Designing a minibinder against GDP-mannose pyrophosphatase

The target is GDP-mannose pyrophosphatase from Thermodesulfobacteriota, possibly one domain of the full protein.

Target sequence: MPKKWKLKKSTPLNDYRIFSTKKKSSVSTKDGAVHDFYVVDAPDWVNIIAVTPVGEIVLIKQFRHGTGEVTLEIPGGMVDLGESPVQCARRELLEETGFTSSRWEQIGCVRPNPAFMSNSCYTFLASGCELTSEPSFDTTEDIETLLVSPQEIKRYIREGIIDHCIVIAAFGFYFFGD

The starting binder is a helical protein of 78 residues: MSVKKKLKKFKKELKKLEKKAKKIGSSEKNKRLAKWLLKQVNTALKKDSEAVQKFYADFLPKFIAKLEKSIEKEEKKK

A model of the two together, with the target as the first chain:
Amino acid sequence: MPKKWKLKKSTPLNDYRIFSTKKKSSVSTKDGAVHDFYVVDAPDWVNIIAVTPVGEIVLIKQFRHGTGEVTLEIPGGMVDLGESPVQCARRELLEETGFTSSRWEQIGCVRPNPAFMSNSCYTFLASGCELTSEPSFDTTEDIETLLVSPQEIKRYIREGIIDHCIVIAAFGFYFFGD
Amino acid sequence: MSVKKKLKKFKKELKKLEKKAKKIGSSEKNKRLAKWLLKQVNTALKKDSEAVQKFYADFLPKFIAKLEKSIEKEEKKK
């Protein structure tokens, strides 16, 4: 049975707005030696599976600086201070796509990368979504909204057209949930 | 009128509005809204399901009217 290492010291390194870095000095359970590990502290995230009354799901296309690519995703964002995950999910769906819903349910929660990230991503299902406003055009980000059938989403995942791991996990909760 | 014919009618109307917005030097907001609406119509016309096409056709009139009113307001200021 693997055992939890004893944290000896946590040293802040840099703050990069949307995340910060730390060095954790921890005592090995194997030999008692102290080893340094570098970790990323990030706010919790949300994403949303937003479903229209006709059964289509809201996808977005967005440029991602980490890969330097346009990625096919679902709406989402970072949870603000003083905001619950579901409040964040409602806000992000509206801001990014113009869709709203009166029926919200958390359907999952994942750890983006427990090897070095501290945060969680909460997946919400928004049912009966209606388009109530145009998306915001005033952001620095260019977000394209698409409506796609569940069957096409399954094909996109199978064929690697959707390759964002947190998005695939969200659809895991949607397609295989009770 | 069939849902497909409605969508084609909306496309013609939006093309006229986009051309008018360009002619009068409309705001960037109105130019982006016109482009976004044309994209919605074109997407809807590619859908196989009449129910999905109807979903698009049901929300488009509200936004087309909003764009038209905004362009007319800008035109009167010039």
């Amino acid at each position: 049975m693997p055992k939890k290492w004893k944290l000896k010291k946590s040293t802040p390194l840099n703050d990069y707005r949307i995340f910060s870095t730390k060095k954790k000095s921890s005592v090995s359970t194997k030999d008692g030696a102290v080893h340094d590990f570098y970790v990323v502290d990030a706010p919790d995230w949300v994403n949303i599976i937003a479903v229209t009354p006709v059964g289509e799901i809201v996808l977005i296309k967005q440029f991602r600086h980490g890969t330097g690519e346009v990625t096919l995703e679902i709406p989402g964002g970072m949870v603000d201070l003083g905001e619950s995950p579901v409040q964040c999910a409602r806000r992000e769906l509206l801001e990014e796509t113009g869709f709203t819903s009166s029926r919200w349910e958390q359907i999952g929660c994942v750890r983006p990368n427990p090897a070095f990230m501290s945060n969680s991503c909460y997946t919400f299902l928004a049912s009966g979504c209606e388009l109530t406003s145009e998306p915001s055009f005033d952001t620095t980000e260019d977000i394209e909204t698409l409506l796609v059938s569940p069957q096409e989403i399954k094909r996109y995942i199978r064929e690697g057209i959707i390759d964002h791991c947190i998005v695939i996990a969200a659809f895991g909760f949607y397609f295989f949930g009770d | 009128m069939s849902v497909k014919k409605k969508l084609k009618k909306f496309k013609k109307e939006l093309k006229k509005l986009e051309k008018k917005a360009k002619k009068i030097g409309s705001s960037e907001k109105n130019k982006r809204l016109a482009k976004w609406l044309l994209k919605q119509v074109n997407t809807a016309l590619k859908k196989d399901s009449e129910a999905v096409q109807k979903f698009y056709a049901d929300f488009l009139p509200k936004f087309i009217a909003k764009l038209e009113k905004s362009i007319e307001k800008e035109e009167k200021k010039k």

The site on the target includes a loop running from Cys129 through Phe137, a strand from Glu144 to Val148, and a neighboring patch around Thr52, Val54, Glu56 and Phe99. The binder meets it with helices 2 and 3 and the loop between them.

All structures and binding changes here are computational predictions, unconfirmed by measurement. Every mutation is in the binder, and each variant is built on and compared with the incumbent, the best design so far.

1. Problem: Lys29 grazes target Glu134 and Phe137, while Thr43, also in helix 2, has no steady contact. What does p.Lys29Arg/p.Thr43Gln do? Solution: Predicted affinity increases greatly, and this variant becomes the incumbent. Arg29 forms a salt bridge with target Glu134, while Gln43 hydrogen-bonds to the Thr145 backbone and rests against Leu146. Longer reach plausibly helps, though the two contributions cannot be separated.

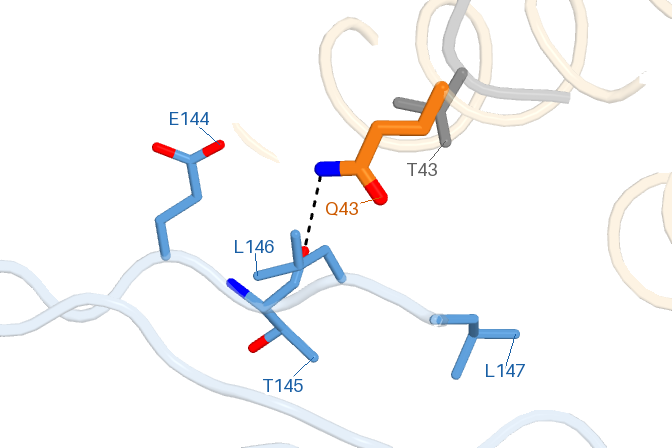
The p.Thr43Gln mutation beside target residues Glu144 to Leu147, with the old side chain gray, the new one orange and the target blue. Each close-up shows one of several predicted models, with close polar atoms joined by dashes; the discussion ignores those that don't recur across predictions.

2. Problem: Gln40 in helix 2 brushes target Thr145; in helix 3, Val52 contacts target Val54 and Glu56, and Phe59 contacts Leu131. How does p.Gln40Leu/p.Val52His/p.Phe59Trp compare? Solution: It scores far below the incumbent. Leu40 grazes target Leu131, and both new rings keep their predecessors' partners, so the contacts leave the drop unexplained.

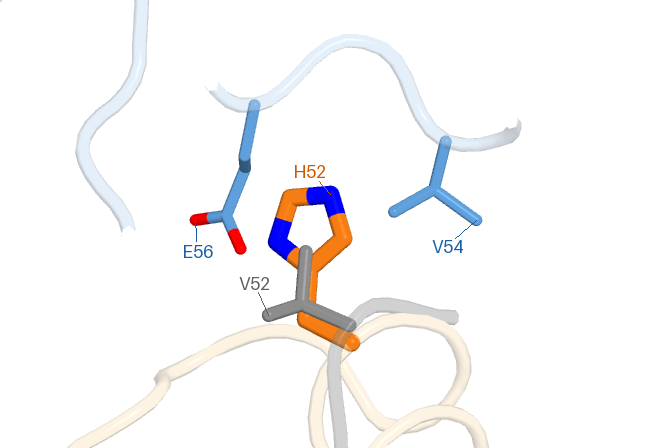
The p.Val52His mutation with target Val54 and Glu56.

3. Problem: Arg32 lies against target Phe137 and hydrogen-bonds to its backbone. In helix 3, Phe55 nestles among target Thr52, Pro53, Val54, Phe99 and Leu147, while Ser70 has no stable partner. What follows from p.Arg32Lys/p.Phe55Trp/p.Ser70Lys? Solution: The combination is expected to hurt badly. Lys32 loses the hydrogen bond, Trp55 trades target Pro53 for a hydrogen bond to Glu130, and Lys70 only skims Glu134. The lost backbone bond or an oversized ring could be responsible.

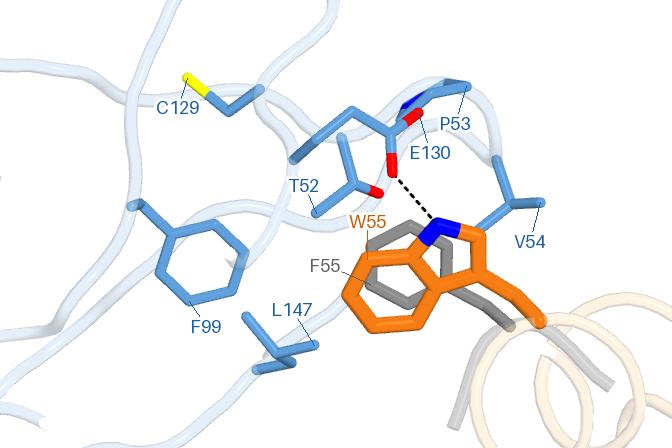
The p.Phe55Trp mutation among target Thr52, Pro53, Val54, Phe99, Glu130 and Leu147.

4. Problem: In the incumbent, Lys39 of helix 2 makes no lasting contact, and Tyr56 of helix 3 leans on target Leu147. Where does p.Lys39Tyr/p.Tyr56Trp rank? Solution: It ranks much worse, and no reliable bound arrangement emerges. The larger rings may crowd the interface, but there are no contacts to check this against.

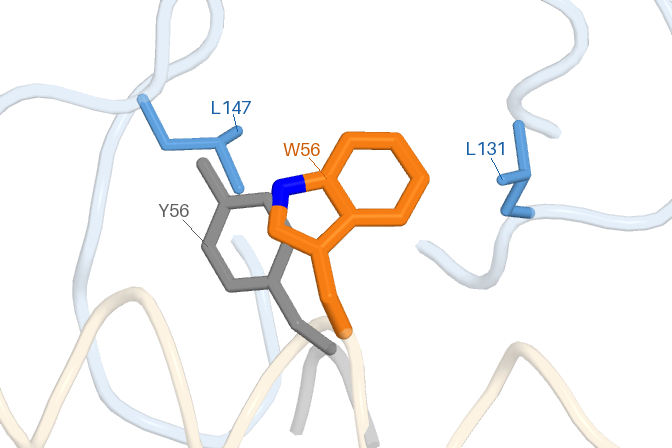
The p.Tyr56Trp mutation near target Leu131 and Leu147.

5. Problem: Lys47, in the binder's loop, pairs with target Glu56 and hydrogen-bonds to the Leu147 backbone. Phe63 in helix 3 covers target Leu131, Thr132 and Ser133. How does p.Lys47Ser/p.Phe63Gln fare? Solution: It is far inferior by the score, and its placement is uncertain. Removing a positive charge and an aromatic ring may loosen two separate anchors.

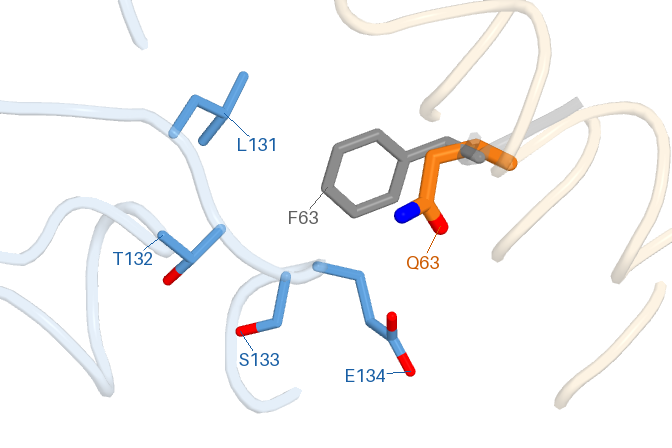
The p.Phe63Gln mutation beside target residues Leu131 to Glu134.

6. Problem: Arg29 pairs with target Glu134, Trp36 in helix 2 spans Leu131, Glu134, Pro135 and Phe137, and Val52 touches target Val54 and Glu56. What is the effect of p.Arg29Asn/p.Trp36Ile/p.Val52Tyr? Solution: Predicted affinity decreases sharply, and the binder cannot be placed with confidence. Losing tryptophan's broad face is one plausible cause, and losing arginine's charge is another.

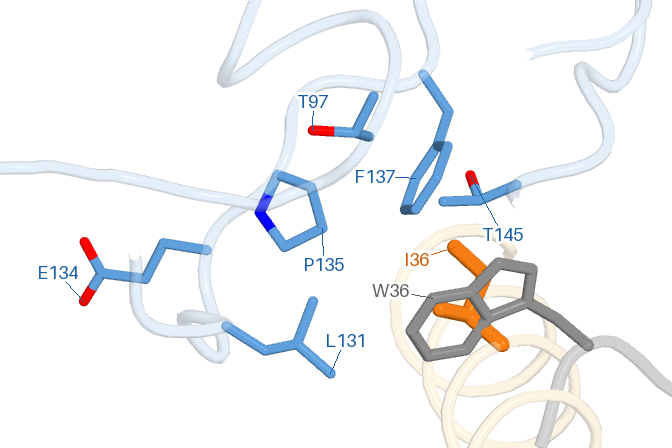
The p.Trp36Ile mutation with target Leu131, Glu134, Pro135 and Phe137.

7. Problem: Arg32 holds target Phe137, neighboring Leu33 touches Glu134 and Phe137, and Val52 meets target Val54 and Glu56. What about p.Arg32Ile/p.Leu33Met/p.Val52His? Solution: This variant ranks far worse. Met33 preserves the packing, but Ile32 cannot make arginine's hydrogen bond. His52 bonds to target Glu56 and leaves Val54, while Gln43 switches from the target's Thr145 backbone to Glu144. The new bonds apparently do not repay those losses.

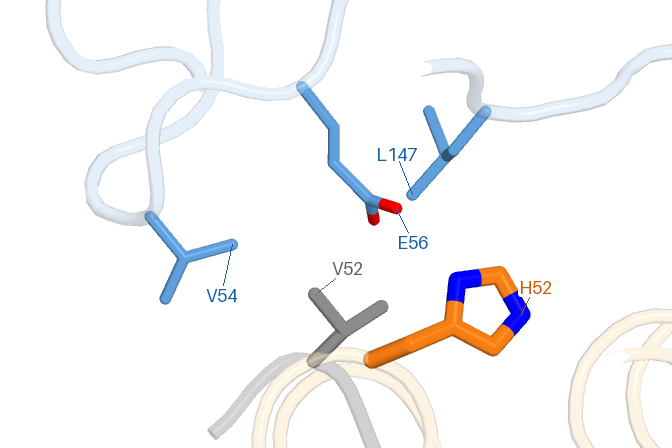
The p.Val52His mutation near target Val54, Glu56 and Leu147.

8. Problem: Gln43 bonds to the target's Thr145 backbone, and Phe55 occupies the patch around target Phe99. Does p.Gln43His/p.Phe55Tyr help or hurt? Solution: It is expected to hurt considerably. His43 bonds to target Glu144 instead, and Tyr55 keeps its packing while adding hydrogen bonds to Glu130 and the Cys129 backbone. Binder Trp36, Val52 and Lys62 each lose a contact, suggesting that the new bonds come with a poorer overall fit.

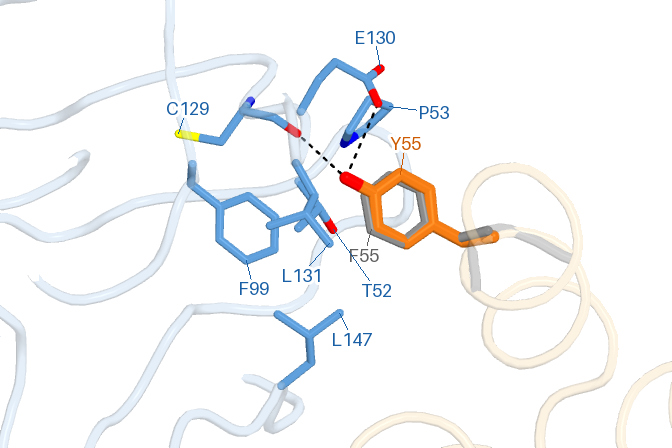
The p.Phe55Tyr mutation with target Thr52, Phe99, Cys129, Glu130 and Leu147.

9. Problem: Given Arg29's salt bridge to target Glu134 and Phe55's seat beside Phe99, what happens with p.Arg29Ser/p.Phe55Leu? Solution: Predicted affinity decreases steeply. Ser29 has no steady partner, Leu55 retains only target Thr52, and Phe63 slips off target Leu131 and Thr132. Both replacements are probably too small to do their predecessors' work.

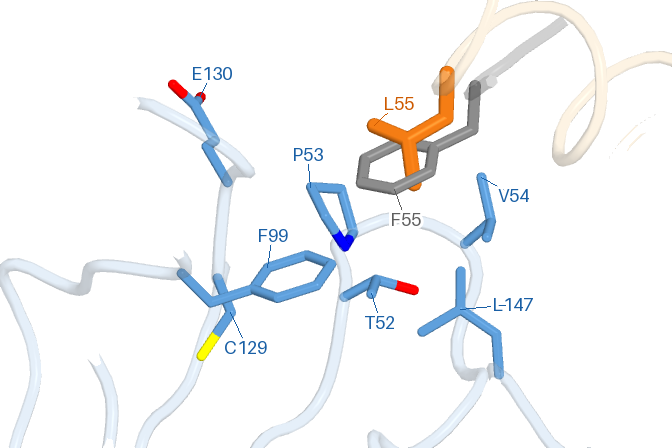
The p.Phe55Leu mutation among target Thr52, Pro53, Val54, Phe99 and Leu147.

10. Problem: Arg29 pairs with target Glu134, Asn42 in helix 2 has no steady partner, and Phe63 covers target Leu131 to Ser133. How does p.Arg29Lys/p.Asn42Asp/p.Phe63Gln score? Solution: It scores far below the incumbent. Lys29 merely brushes target Glu134, Asp42 stays unengaged, and Gln63 just grazes Thr132 and Glu134. Phe55 also loses target Pro53 and Val54. Positive charge alone seems insufficient to secure the salt bridge, and glutamine probably cannot replace the ring's packing.

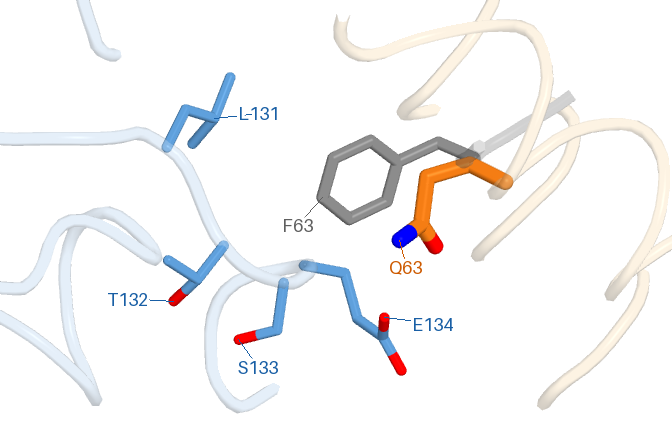
The p.Phe63Gln mutation alongside target Leu131, Thr132, Ser133 and Glu134.

11. Problem: Arg29, Leu33 and Trp36 all meet target Glu134, and the latter two also touch Phe137. What comes of p.Arg29Tyr/p.Leu33Trp/p.Trp36Ser? Solution: The result is greatly inferior by the score, with no dependable binding geometry. A tryptophan one helical turn earlier apparently cannot offset losing both Trp36 and the salt bridge.

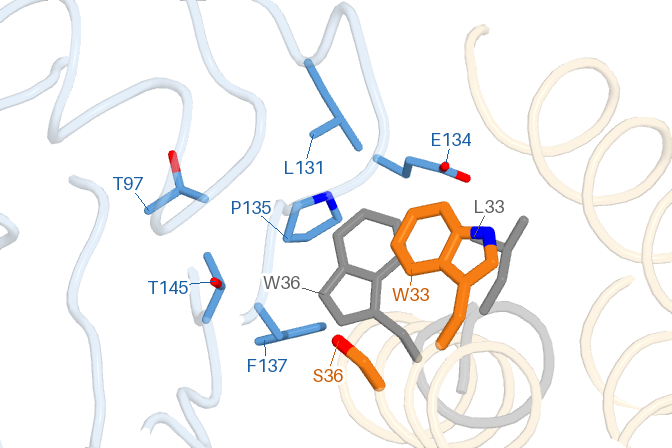
The p.Trp36Ser and p.Leu33Trp mutations near target Leu131, Glu134, Pro135 and Phe137.

12. Problem: Lys47 links target Glu56 and Leu147, Phe59 rests on Leu131, and Lys66 in helix 3 pairs with target Glu134. How does p.Lys47Arg/p.Phe59Ile/p.Lys66Gln perform? Solution: It ranks much worse. Arg47 keeps its backbone bond but pairs with target Glu152 instead, Ile59 still touches Leu131, and Gln66 disengages. Phe55 shifts away from target Pro53 and Val54. Giving up both original salt bridges may unsettle helix 3.

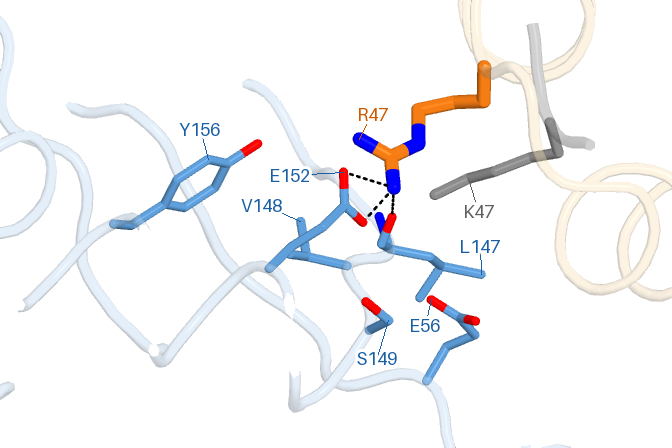
The p.Lys47Arg mutation with target Glu56, Leu147 and Glu152.

13. Problem: Leu14 in helix 1 and Lys73 in helix 3 lack steady target contacts, while Lys62 hydrogen-bonds to the target's Thr132 backbone. What does p.Leu14Ile/p.Lys62Pro/p.Lys73Glu do? Solution: Predicted affinity is essentially unchanged, and the incumbent stays. None of the new residues engages the target, though Arg29 gains contact with target Phe137. The Lys62 bond appears dispensable here, even with proline, which usually disrupts helices, in its place.

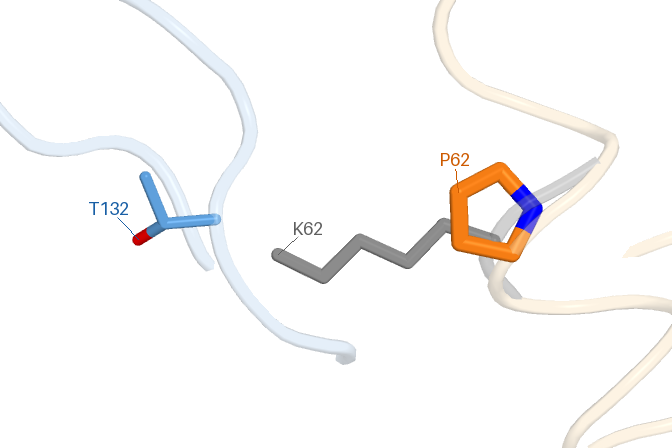
The p.Lys62Pro mutation beside target Thr132.

14. Problem: Phe55 sits by target Val54 and Phe99, Tyr56 on Leu147, and Phe63 on Leu131 to Ser133. How does p.Phe55Tyr/p.Tyr56Phe/p.Phe63Val compare? Solution: Predicted affinity decreases greatly. Phe56 keeps target Leu147, but Val63 hardly reaches the target. Tyr55 bonds to the target's Cys129 and Leu131 backbones and, of its former partners, retains only Phe99. Lost packing probably outweighs the polar gains.

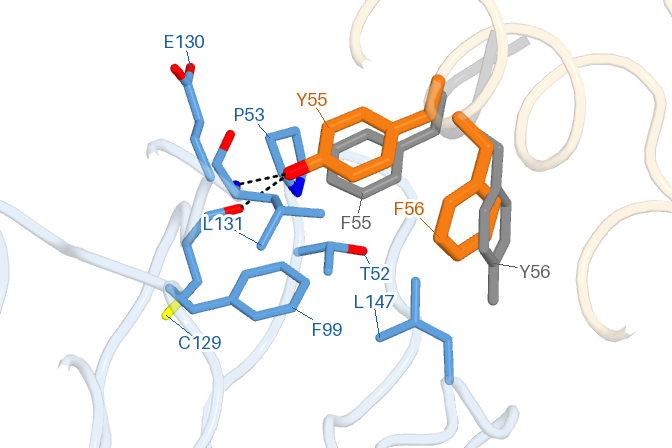
The p.Phe55Tyr and p.Tyr56Phe mutations with target Phe99, Cys129, Leu131 and Leu147.

15. Problem: Lys39 and, in helix 3, Asp58 have no stable partners, while Gln40 brushes target Thr145. What follows from p.Lys39Asn/p.Gln40Leu/p.Asp58Asn? Solution: This variant scores above the incumbent and replaces it. Asn39 hydrogen-bonds to the target's Thr145 backbone, Leu40 grazes Leu131, and Asn58 remains free. Further hydrogen bonds join Trp36 to target Thr145, Gln43 to the target's Leu147 backbone, and Tyr56 to target Glu56, although Phe55 loses Leu147. This network may explain the gain, but no single mutation can be credited.

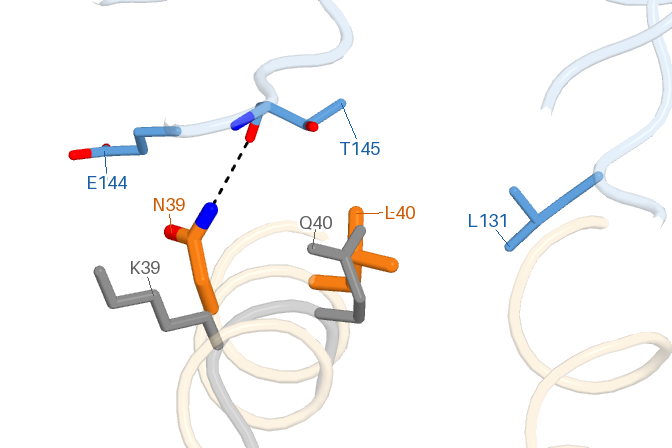
The p.Lys39Asn and p.Gln40Leu mutations near target Leu131, Glu144 and Thr145.

16. Problem: Asn39 and Gln43 now bond to the target strand's backbone, and Phe63 contacts target Leu131 and Ser133. Where does p.Asn39Lys/p.Gln43Asn/p.Phe63Tyr rank? Solution: It ranks far worse. Lys39 simply leans on target Glu144, and Asn43 skims Leu146. Tyr63 adds bonds to the target's Thr132 and Ser133 backbones, but binder Tyr56, Lys62 and Lys66 lose polar contacts. Dismantling the strand network is a likely cost.

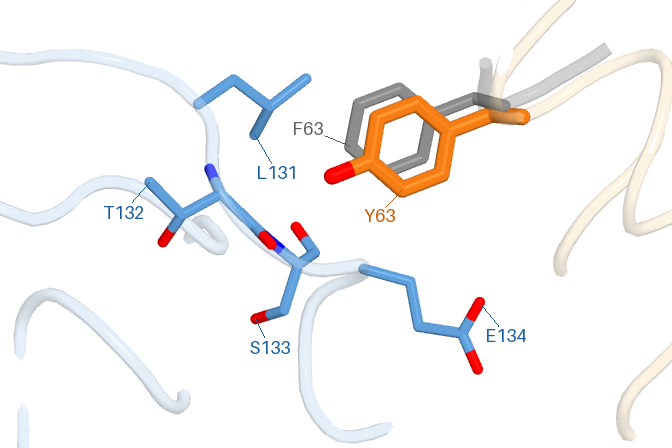
The p.Phe63Tyr mutation beside target residues Leu131 to Glu134.

The best design is variant 15, which carries p.Lys29Arg/p.Lys39Asn/p.Gln40Leu/p.Thr43Gln/p.Asp58Asn. It ranks far better than the start and has a confidently predicted interface.

Final sequence: MSVKKKLKKFKKELKKLEKKAKKIGSSERNKRLAKWLLNLVNQALKKDSEAVQKFYANFLPKFIAKLEKSIEKEEKKK

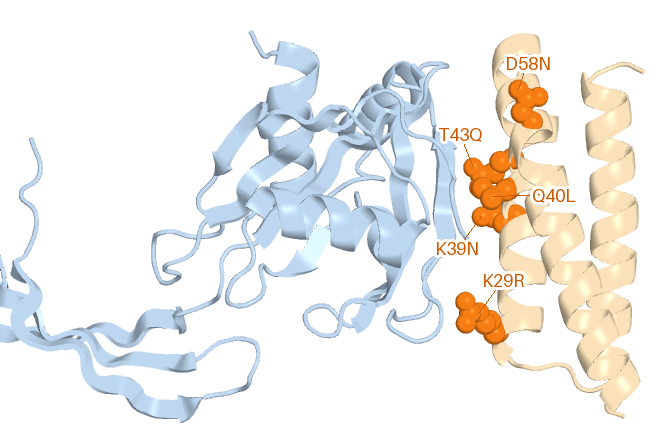
The final complex, with the target pale blue, the binder pale orange and side chains that differ from the start as orange spheres.

What does this target want? Because mutations always came in groups, each preference is an inference. The predictions favor binder amides that reach the target strand's backbone: Asn39 at Thr145, and Gln43 at Thr145 and Leu147. They also favor well-placed positive side chains: Arg29 and Lys66 at target Glu134, Arg32 at the target's Phe137 backbone, and Lys47 at target Glu56.

For packing, they favor Trp36 and Leu33 against the target loop, a compact Val52, Phe55 in the patch by target Phe99, Tyr56 over target Leu147, and Phe59 and Phe63 on target Leu131. They disfavor variants that shrink or enlarge these aromatic residues, swap lysine and arginine at the charged anchors, or add hydroxyls at binder positions 55 and 63, even when new hydrogen bonds appear.